# Shaping an antibody against the helices of MJ0572

MJ0572 is an uncharacterized protein from the archaeon Methanocaldococcus jannaschii. The site addressed here is a helical surface that mixes aromatic, aliphatic and polar side chains.

The target sequence is: MDENIKKAEYYYKKGVEVGNKGDVEKALEYFNKAIELNPFYRDAWFNKALALRILGRYEEARECFFRGLAVEKHLTHKKYNSDDEK

The binder is an antibody Fv that starts as: VH: EVQLVQSGAEVKKPGASVKVSCKASGYTFTDYAMHWVRQAPGQGLEWIGGILPKFDITKYRQKFQGRVTMTADTSTSTVYMELSSLRSEDTAVYYCARDLEPIERGPFSLQLDVWGQGTLVTVSS VL: DVQVTQSPSSLSASVGDRVTITCRSSQSDIGIFRSKFLSWYLHKPGKAPQLLIYETSKRASGVPDRFSGSGSGTDFTLTISSLQPEDFATYYCMQSYQFPPTFGQGTKVEIK

Predicted complex (target, then binder):
Amino acid sequence: MDENIKKAEYYYKKGVEVGNKGDVEKALEYFNKAIELNPFYRDAWFNKALALRILGRYEEARECFFRGLAVEKHLTHKKYNSDDEK
Amino acid sequence: EVQLVQSGAEVKKPGASVKVSCKASGYTFTDYAMHWVRQAPGQGLEWIGGILPKFDITKYRQKFQGRVTMTADTSTSTVYMELSSLRSEDTAVYYCARDLEPIERGPFSLQLDVWGQGTLVTVSS
Amino acid sequence: DVQVTQSPSSLSASVGDRVTITCRSSQSDIGIFRSKFLSWYLHKPGKAPQLLIYETSKRASGVPDRFSGSGSGTDFTLTISSLQPEDFATYYCMQSYQFPPTFGQGTKVEIK
Repeated sequence: MDENIKKAEYYYKKGVEVGNKGDVEKALEYFNKAIELNPFYRDAWFNKALALRILGRYEEARECFFRGLAVEKHLTHKKYNSDDEK
Repeated sequence: EVQLVQSGAEVKKPGASVKVSCKASGYTFTDYAMHWVRQAPGQGLEWIGGILPKFDITKYRQKFQGRVTMTADTSTSTVYMELSSLRSEDTAVYYCARDLEPIERGPFSLQLDVWGQGTLVTVSS
Repeated sequence: DVQVTQSPSSLSASVGDRVTITCRSSQSDIGIFRSKFLSWYLHKPGKAPQLLIYETSKRASGVPDRFSGSGSGTDFTLTISSLQPEDFATYYCMQSYQFPPTFGQGTKVEIK
């Protein structure tokens, strides 16, 4: 679990790096790998959506954006319940 | 044509709460995010948070987490911002502002194309 | 948080002058597609802020073509090619490529 989270962060950072150099398709591949390892990686979902929009793949971008929102809502709810219980 | 109209000025004491409204017209309310930005006297602009009315999802800047609540009423196309435990530092003009990009076109842009007229909130003892 | 720093903080200029304002991000390795999430606003006392430039270089609806934006990497500029009397204002850049979005500290443009 912790190893997969660290690996997901590594791939996410690689995606950001190559995306900022203009290789949007490679960035998308890295964000996909990050999401495979951590499906609750909010920023990876949002940056995947950005990459897809730049590539003109708008329907896929919208779906990834909604997946990122669903992840974010889940994390916000989990944080709230944890704070209340602790 | 696209308009955001805010509620009037408020004077509050420290420790009170304030609720500012922002009524939208001229566009499909649920297709766009709404944000709140403030400017304290002699200061620059500060983003407070935003809401996606369609999904009732909020994001707040960390310094306001726990003191701010944003809600939307889709039947009246109105967004509300409530700020609690007011301090003198919260004296500011509060603006609502619409996100430029409709949600259906992809990611959240946080580029604010239409702004409300502002609501002065004064916090004084 | 990503900080954006504007330069200069204030300036005095005459009608007809070319004015350039810069906005620099504190971090270059966070977030992607930075040029897609950099915007410029005009703010006059007693009025709402007004979007001038979005996505680094695109003028918002109704904005005169004397306003232009450019930038790459961490450095972005707003240029007013020929300053007009109505251009007295404070100008803000805002980054929104890294949560939370943050404004620069503002640049006050004064006549003379």

Residues are numbered sequentially along each chain, without an antibody numbering scheme. Every structure, gain, loss and tie described here is computed rather than measured. Each mutant is built from the running best and compared with it.

## The heavy-chain loops and their light-chain neighbours

What does heavy-chain K59Y+R105E+F108V do to the starting design? The modelled interface improves, and this mutant becomes the running best. The starting antibody cannot be placed reliably, but now Y59 in CDR-H2 rests on target L69 and V108 in CDR-H3 meets target F65. Heavy-chain E105 only grazes target R53, Y58 and R62. Hydrophobic packing plausibly settles the pose, though no single replacement can claim the credit.

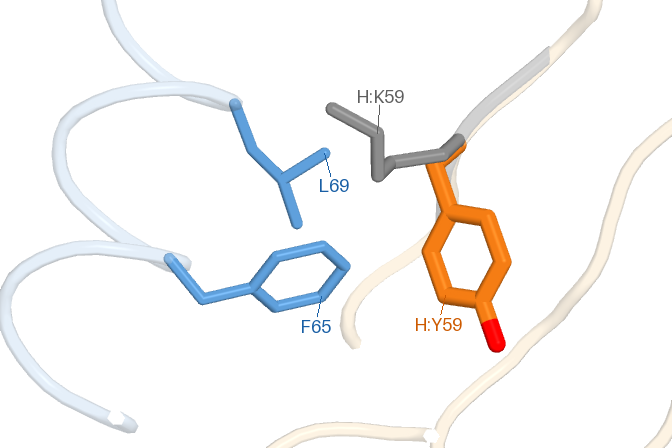
Heavy-chain K59Y near target F65 and L69, with the old binder overlaid on the new pose, the old side chain gray, the new one orange and target residues blue. Dashes in these pictures mark polar contacts in a single prediction; some don't hold up in repeat predictions, and the text doesn't count them.

How does heavy-chain Y59K fare together with light-chain I32L? The modelled interface deteriorates, and the mutant is dropped. Beforehand, heavy-chain Y59 covers target L69, while I32 in CDR-L1 sits against target G19, N47 and L50. Afterwards there is no dependable pose to inspect. Trading an aromatic ring for a charge beside leucine is a reasonable suspect, but it is not tested alone.

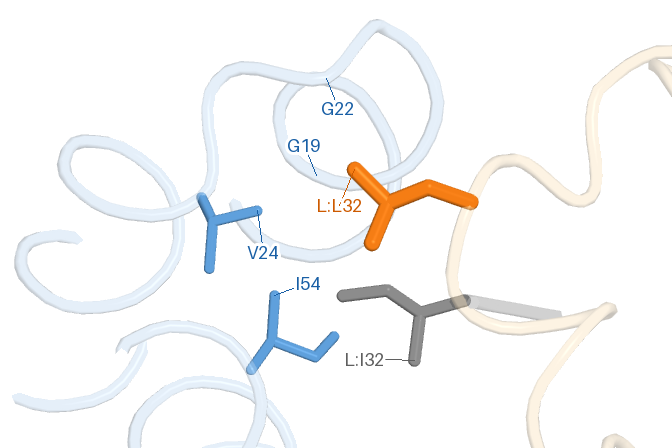
Light-chain I32L beside target G19, G22, V24 and I54, with the old binder overlaid on the new pose.

## CDR-L3 and CDR-H3

What happens with light-chain Q98F? The modelled interface is about the same, so the running best stays. Glutamine in CDR-L3 hydrogen-bonds to target Y12 and D43, whereas phenylalanine can only lean against D43. Contacts come and go elsewhere, including new packing of heavy-chain F55 on target R62, and these changes may cancel out.

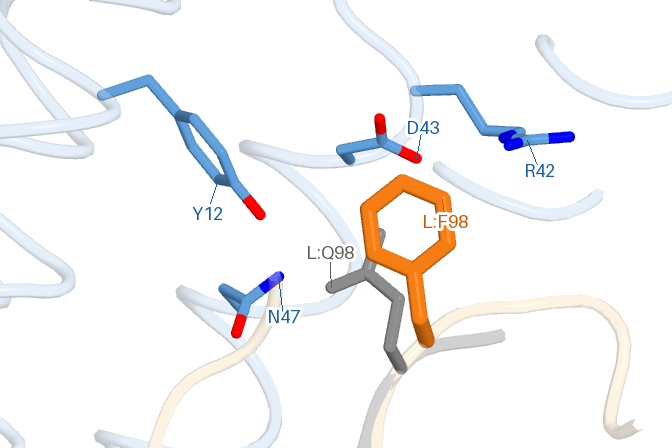
Light-chain Q98F among target Y12, R42, D43 and N47.

And if light-chain Q98F comes with heavy-chain V108F? Again the modelled interface holds roughly level, and neither replacement is kept. Heavy-chain F108 reaches target F66 as well as F65, but light-chain F98 gives up glutamine's hydrogen bonds and merely brushes target Y12 and D43. The pose shifts, and light-chain D29 loses its salt bridge to target K13, perhaps offsetting the extra aromatic contact.

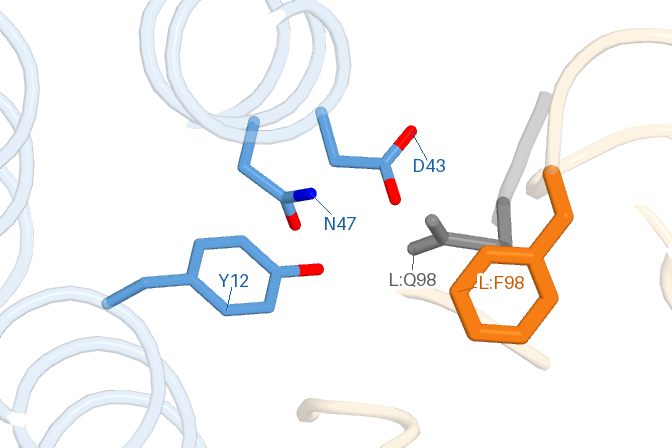
Light-chain Q98F with target Y12, D43 and N47.

What comes of heavy-chain E105R, which restores the starting residue? It improves the modelled interface and is carried forward. Like glutamate, arginine only skims target R53 and Y58, although heavy-chain F55 gains packing on target R62. The local contacts do not explain the gain, and charge alone would have suggested glutamate beside these target arginines.

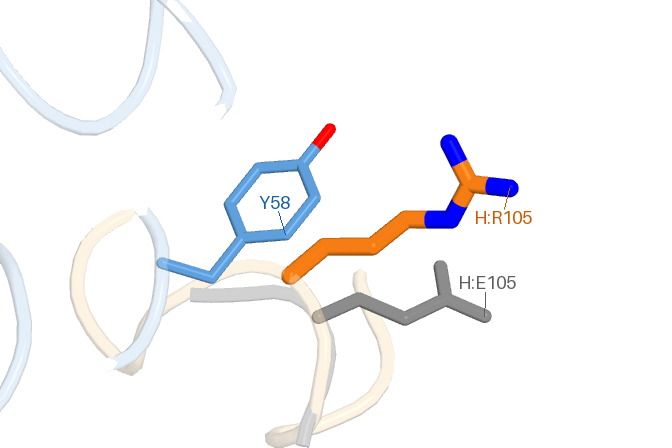
Heavy-chain E105R next to target Y58.

## CDR-L1 and the patch around target G19

How does light-chain G31N+I32L perform? The modelled interface deteriorates, so the pair is discarded. In the running best, light-chain I32 nestles against target G19, F31, N47 and L50, with a backbone hydrogen bond to N47. In the mutant, light-chain N31 contacts target V16 and bonds to N47, while light-chain L32 moves to target G19, N20 and G22. The loop seems to exchange hydrophobic burial for less useful polar contacts.

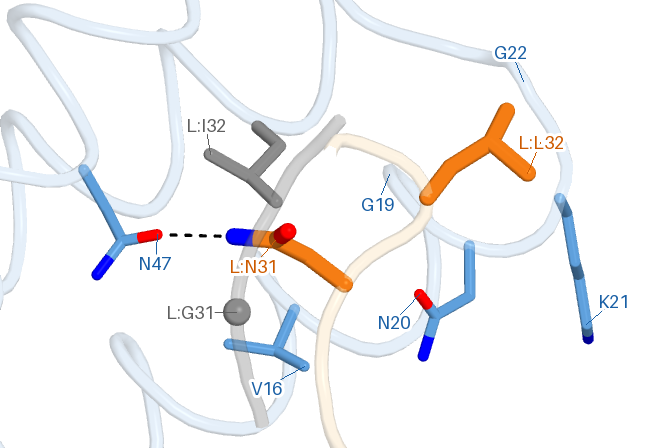
Light-chain G31N+I32L near target V16, G19, N20, G22 and N47, with the binders overlaid.

What about light-chain D29I alone? Here too the modelled interface deteriorates, and aspartate stays. Light-chain D29 forms a salt bridge with target K13, whereas isoleucine finds no lasting partner. The pose shifts, and light-chain I32 loses its packing on target F31 and its backbone bond to target N47. The charge pair may help position the loop.

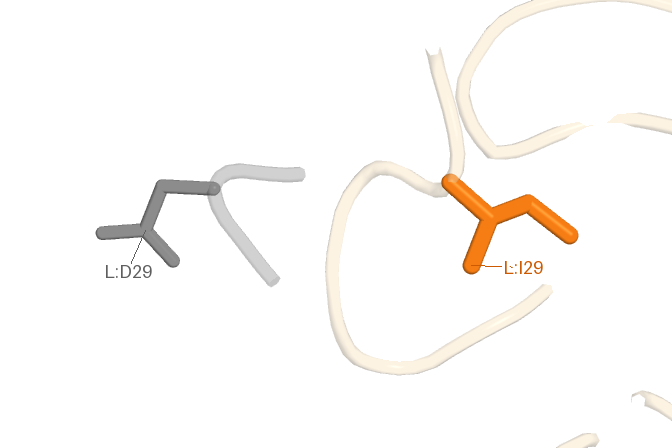
Light-chain D29I with the binders overlaid and no target residue close enough to draw.

What does a charged replacement, light-chain I32K, do? It leaves the modelled interface essentially unchanged and is not adopted. Lysine abandons isoleucine's patch and lies loosely by target N20, G22 and I54. Meanwhile, light-chain D29 swaps its salt bridge to target K13 for hydrogen bonds to target N20. This alternative arrangement may compensate for the lost packing.

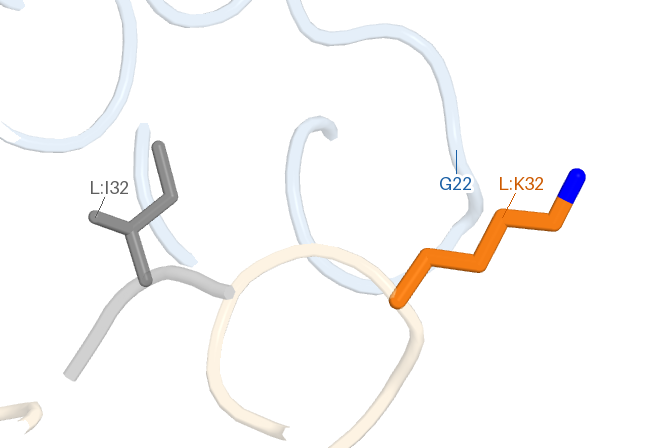
Light-chain I32K beside target G22, with the binders overlaid.

Where does light-chain D29W+I32Q+R34T lead? The modelled interface deteriorates, and the running best stands. Light-chain W29 takes over the patch at target G19, F31, N47 and L50, and also reaches V16 and A51. Light-chain Q32 ends up on target G22, and light-chain T34 loses arginine's faint contact with target V16 and N20. As the pose shifts, heavy-chain E101 loses its salt bridge to target R53. Extensive packing in one loop may come at a cost across the interface.

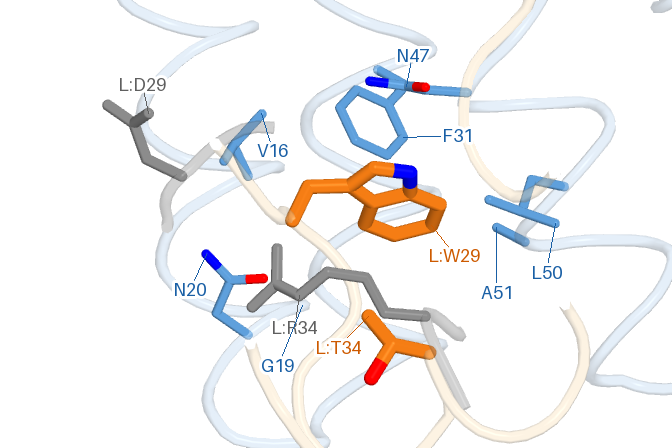
Light-chain D29W and R34T with target V16, G19, F31, N47 and L50, shown with the binders overlaid.

How does light-chain I32L behave on its own? The modelled interface improves slightly, making this the running best. Leucine keeps contact with target G19, F31 and N47, trades target L50 for A51, and lacks the backbone bond to N47. Its different branching may fit a little more comfortably. The earlier setbacks involving I32L therefore probably reflect the accompanying replacements or the background.

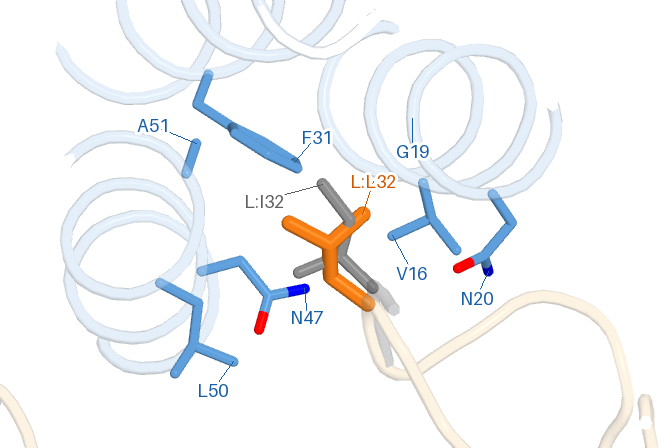
Light-chain I32L among target G19, F31, N47, L50 and A51.

## CDR-H3 at target F65, and the light-chain loops

What does heavy-chain V108F with light-chain Q98F do in this background? The modelled interface deteriorates sharply, and both are rejected. Valine's packing on target F65 and glutamine's bonds to target Y12 and D43 give way to a complex with no reliable placement. The same pair is neutral before heavy-chain E105R and light-chain I32L arrive, so tolerance evidently depends on the surrounding sequence.

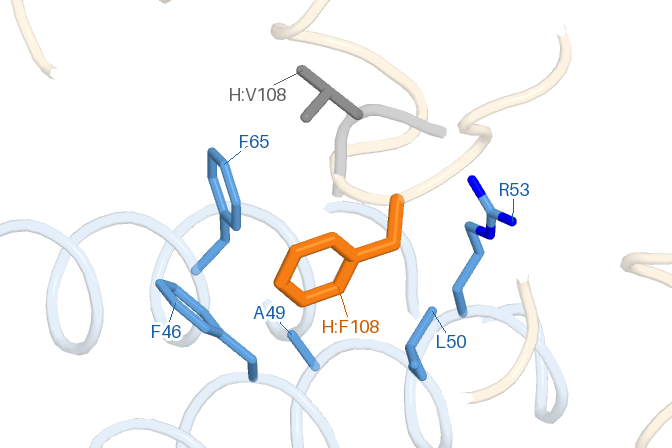
Heavy-chain V108F near target F46, A49, L50, R53 and F65.

What is the effect of heavy-chain G106V+V108F? The modelled interface deteriorates, leaving the running best in place. Glycine lightly touches target Y58, A61 and R62, while its valine replacement presses on target R53. Heavy-chain F108 still meets target F65, but the pose moves, and heavy-chain E101 and P107 lose their packing on target R53. The combined bulk may unseat CDR-H3.

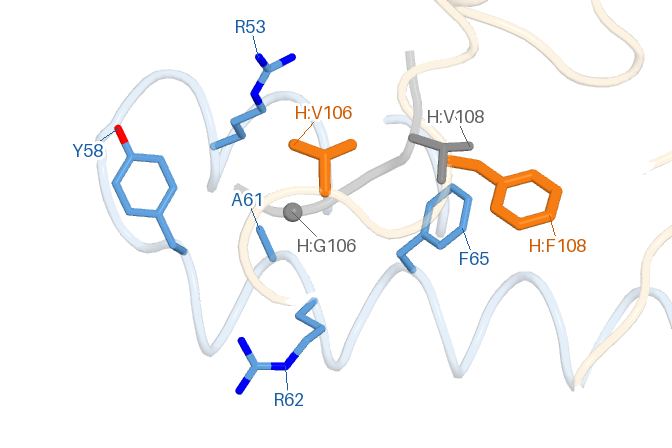
Heavy-chain G106V+V108F with target R53, Y58, A61, R62 and F65.

How about heavy-chain V108F with light-chain L32K? This brings a large deterioration in the modelled interface, and neither is retained. The old side chains cover target F65 and the patch around target G19, respectively, and the mutant has no trustworthy pose. Since lysine alone is tolerated earlier, disturbing both regions at once may be the problem, though there are no contacts to confirm it.

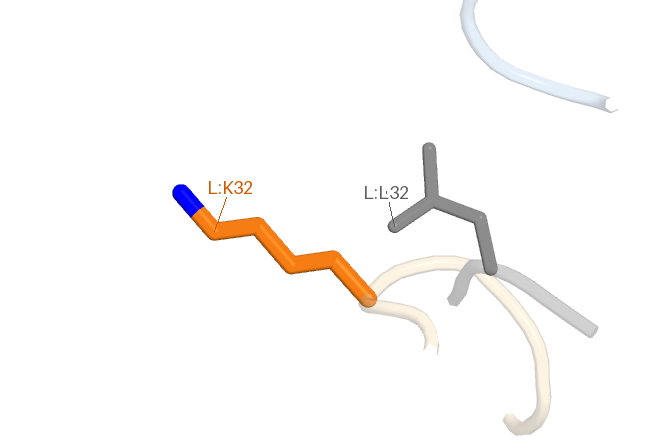
Light-chain L32K with the binders overlaid and no target residue within drawing distance.

What follows from light-chain I30P+L32I? The modelled interface deteriorates, and the mutant is set aside. Light-chain position 30 moves from target Y12 to V16 and G19, while position 32 leaves its patch for target G22, V24 and I54. The salt bridge from light-chain D29 to target K13 also disappears. Proline restricts the backbone and may reshape the loop, although its effect is not isolated.

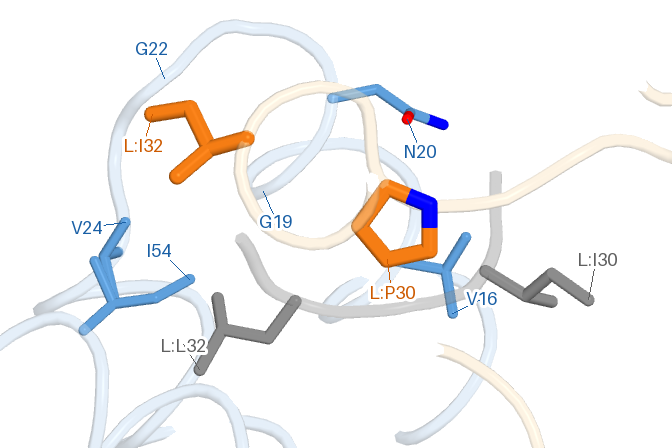
Light-chain I30P+L32I near target V16, G19, G22, V24 and I54, with the binders overlaid.

## The heavy chain at target R53 and R62

What does heavy-chain F55W+E101W bring? The modelled interface improves, and the mutant becomes the running best. In CDR-H2, W55 keeps phenylalanine's contact with target F66 and adds R62. In CDR-H3, W101 gives up the salt bridge to target R53 but still lies against that residue and also reaches target L50. Heavy-chain R105 settles onto target Y58, while light-chain L32 loses target F31. Broad indole rings suit both hydrophobic and arginine side chains, which may explain the pair's gain.

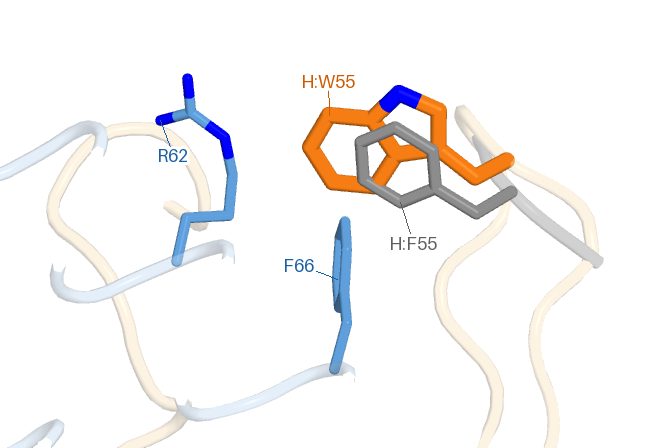
Heavy-chain F55W beside target R62 and F66.

## What this surface wants

The overall best carries heavy-chain F55W+K59Y+E101W+F108V and light-chain I32L. Its modelled interface improves greatly on the start and is predicted with moderate confidence.

Its sequence is: VH: EVQLVQSGAEVKKPGASVKVSCKASGYTFTDYAMHWVRQAPGQGLEWIGGILPKWDITYYRQKFQGRVTMTADTSTSTVYMELSSLRSEDTAVYYCARDLWPIERGPVSLQLDVWGQGTLVTVSS VL: DVQVTQSPSSLSASVGDRVTITCRSSQSDIGLFRSKFLSWYLHKPGKAPQLLIYETSKRASGVPDRFSGSGSGTDFTLTISSLQPEDFATYYCMQSYQFPPTFGQGTKVEIK

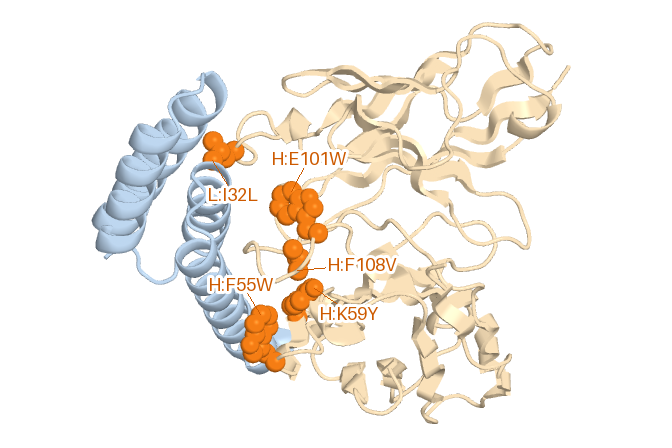
The whole final complex, with the target pale blue, the binder pale orange and side chains that differ from the start as orange spheres.

The predictions favor broad aromatic coverage from the heavy chain: W55 on target R62 and F66, Y59 on target L69, and W101 on target L50 and R53. Each of these arrives alongside other replacements, so their individual shares are unknown. Near target F65, the favored heavy-chain residues are compact ones, G106, P107 and V108. At heavy-chain 105, arginine is preferred to glutamate.

On the light chain, the predictions favor leucine at 32, narrowly, beside target G19, and aspartate over isoleucine at 29. Light-chain F33, F37 and F99 add packing on target I54, L50 and F46, respectively. Light-chain Q98 supplies a hydrogen bond to target D43, and phenylalanine there brings no gain.

The changes to avoid are combinations that rearrange CDR-L1 or add bulk at heavy-chain 106 and 108. In these models, a larger side chain appears most useful when it extends an existing contact while the loops stay seated.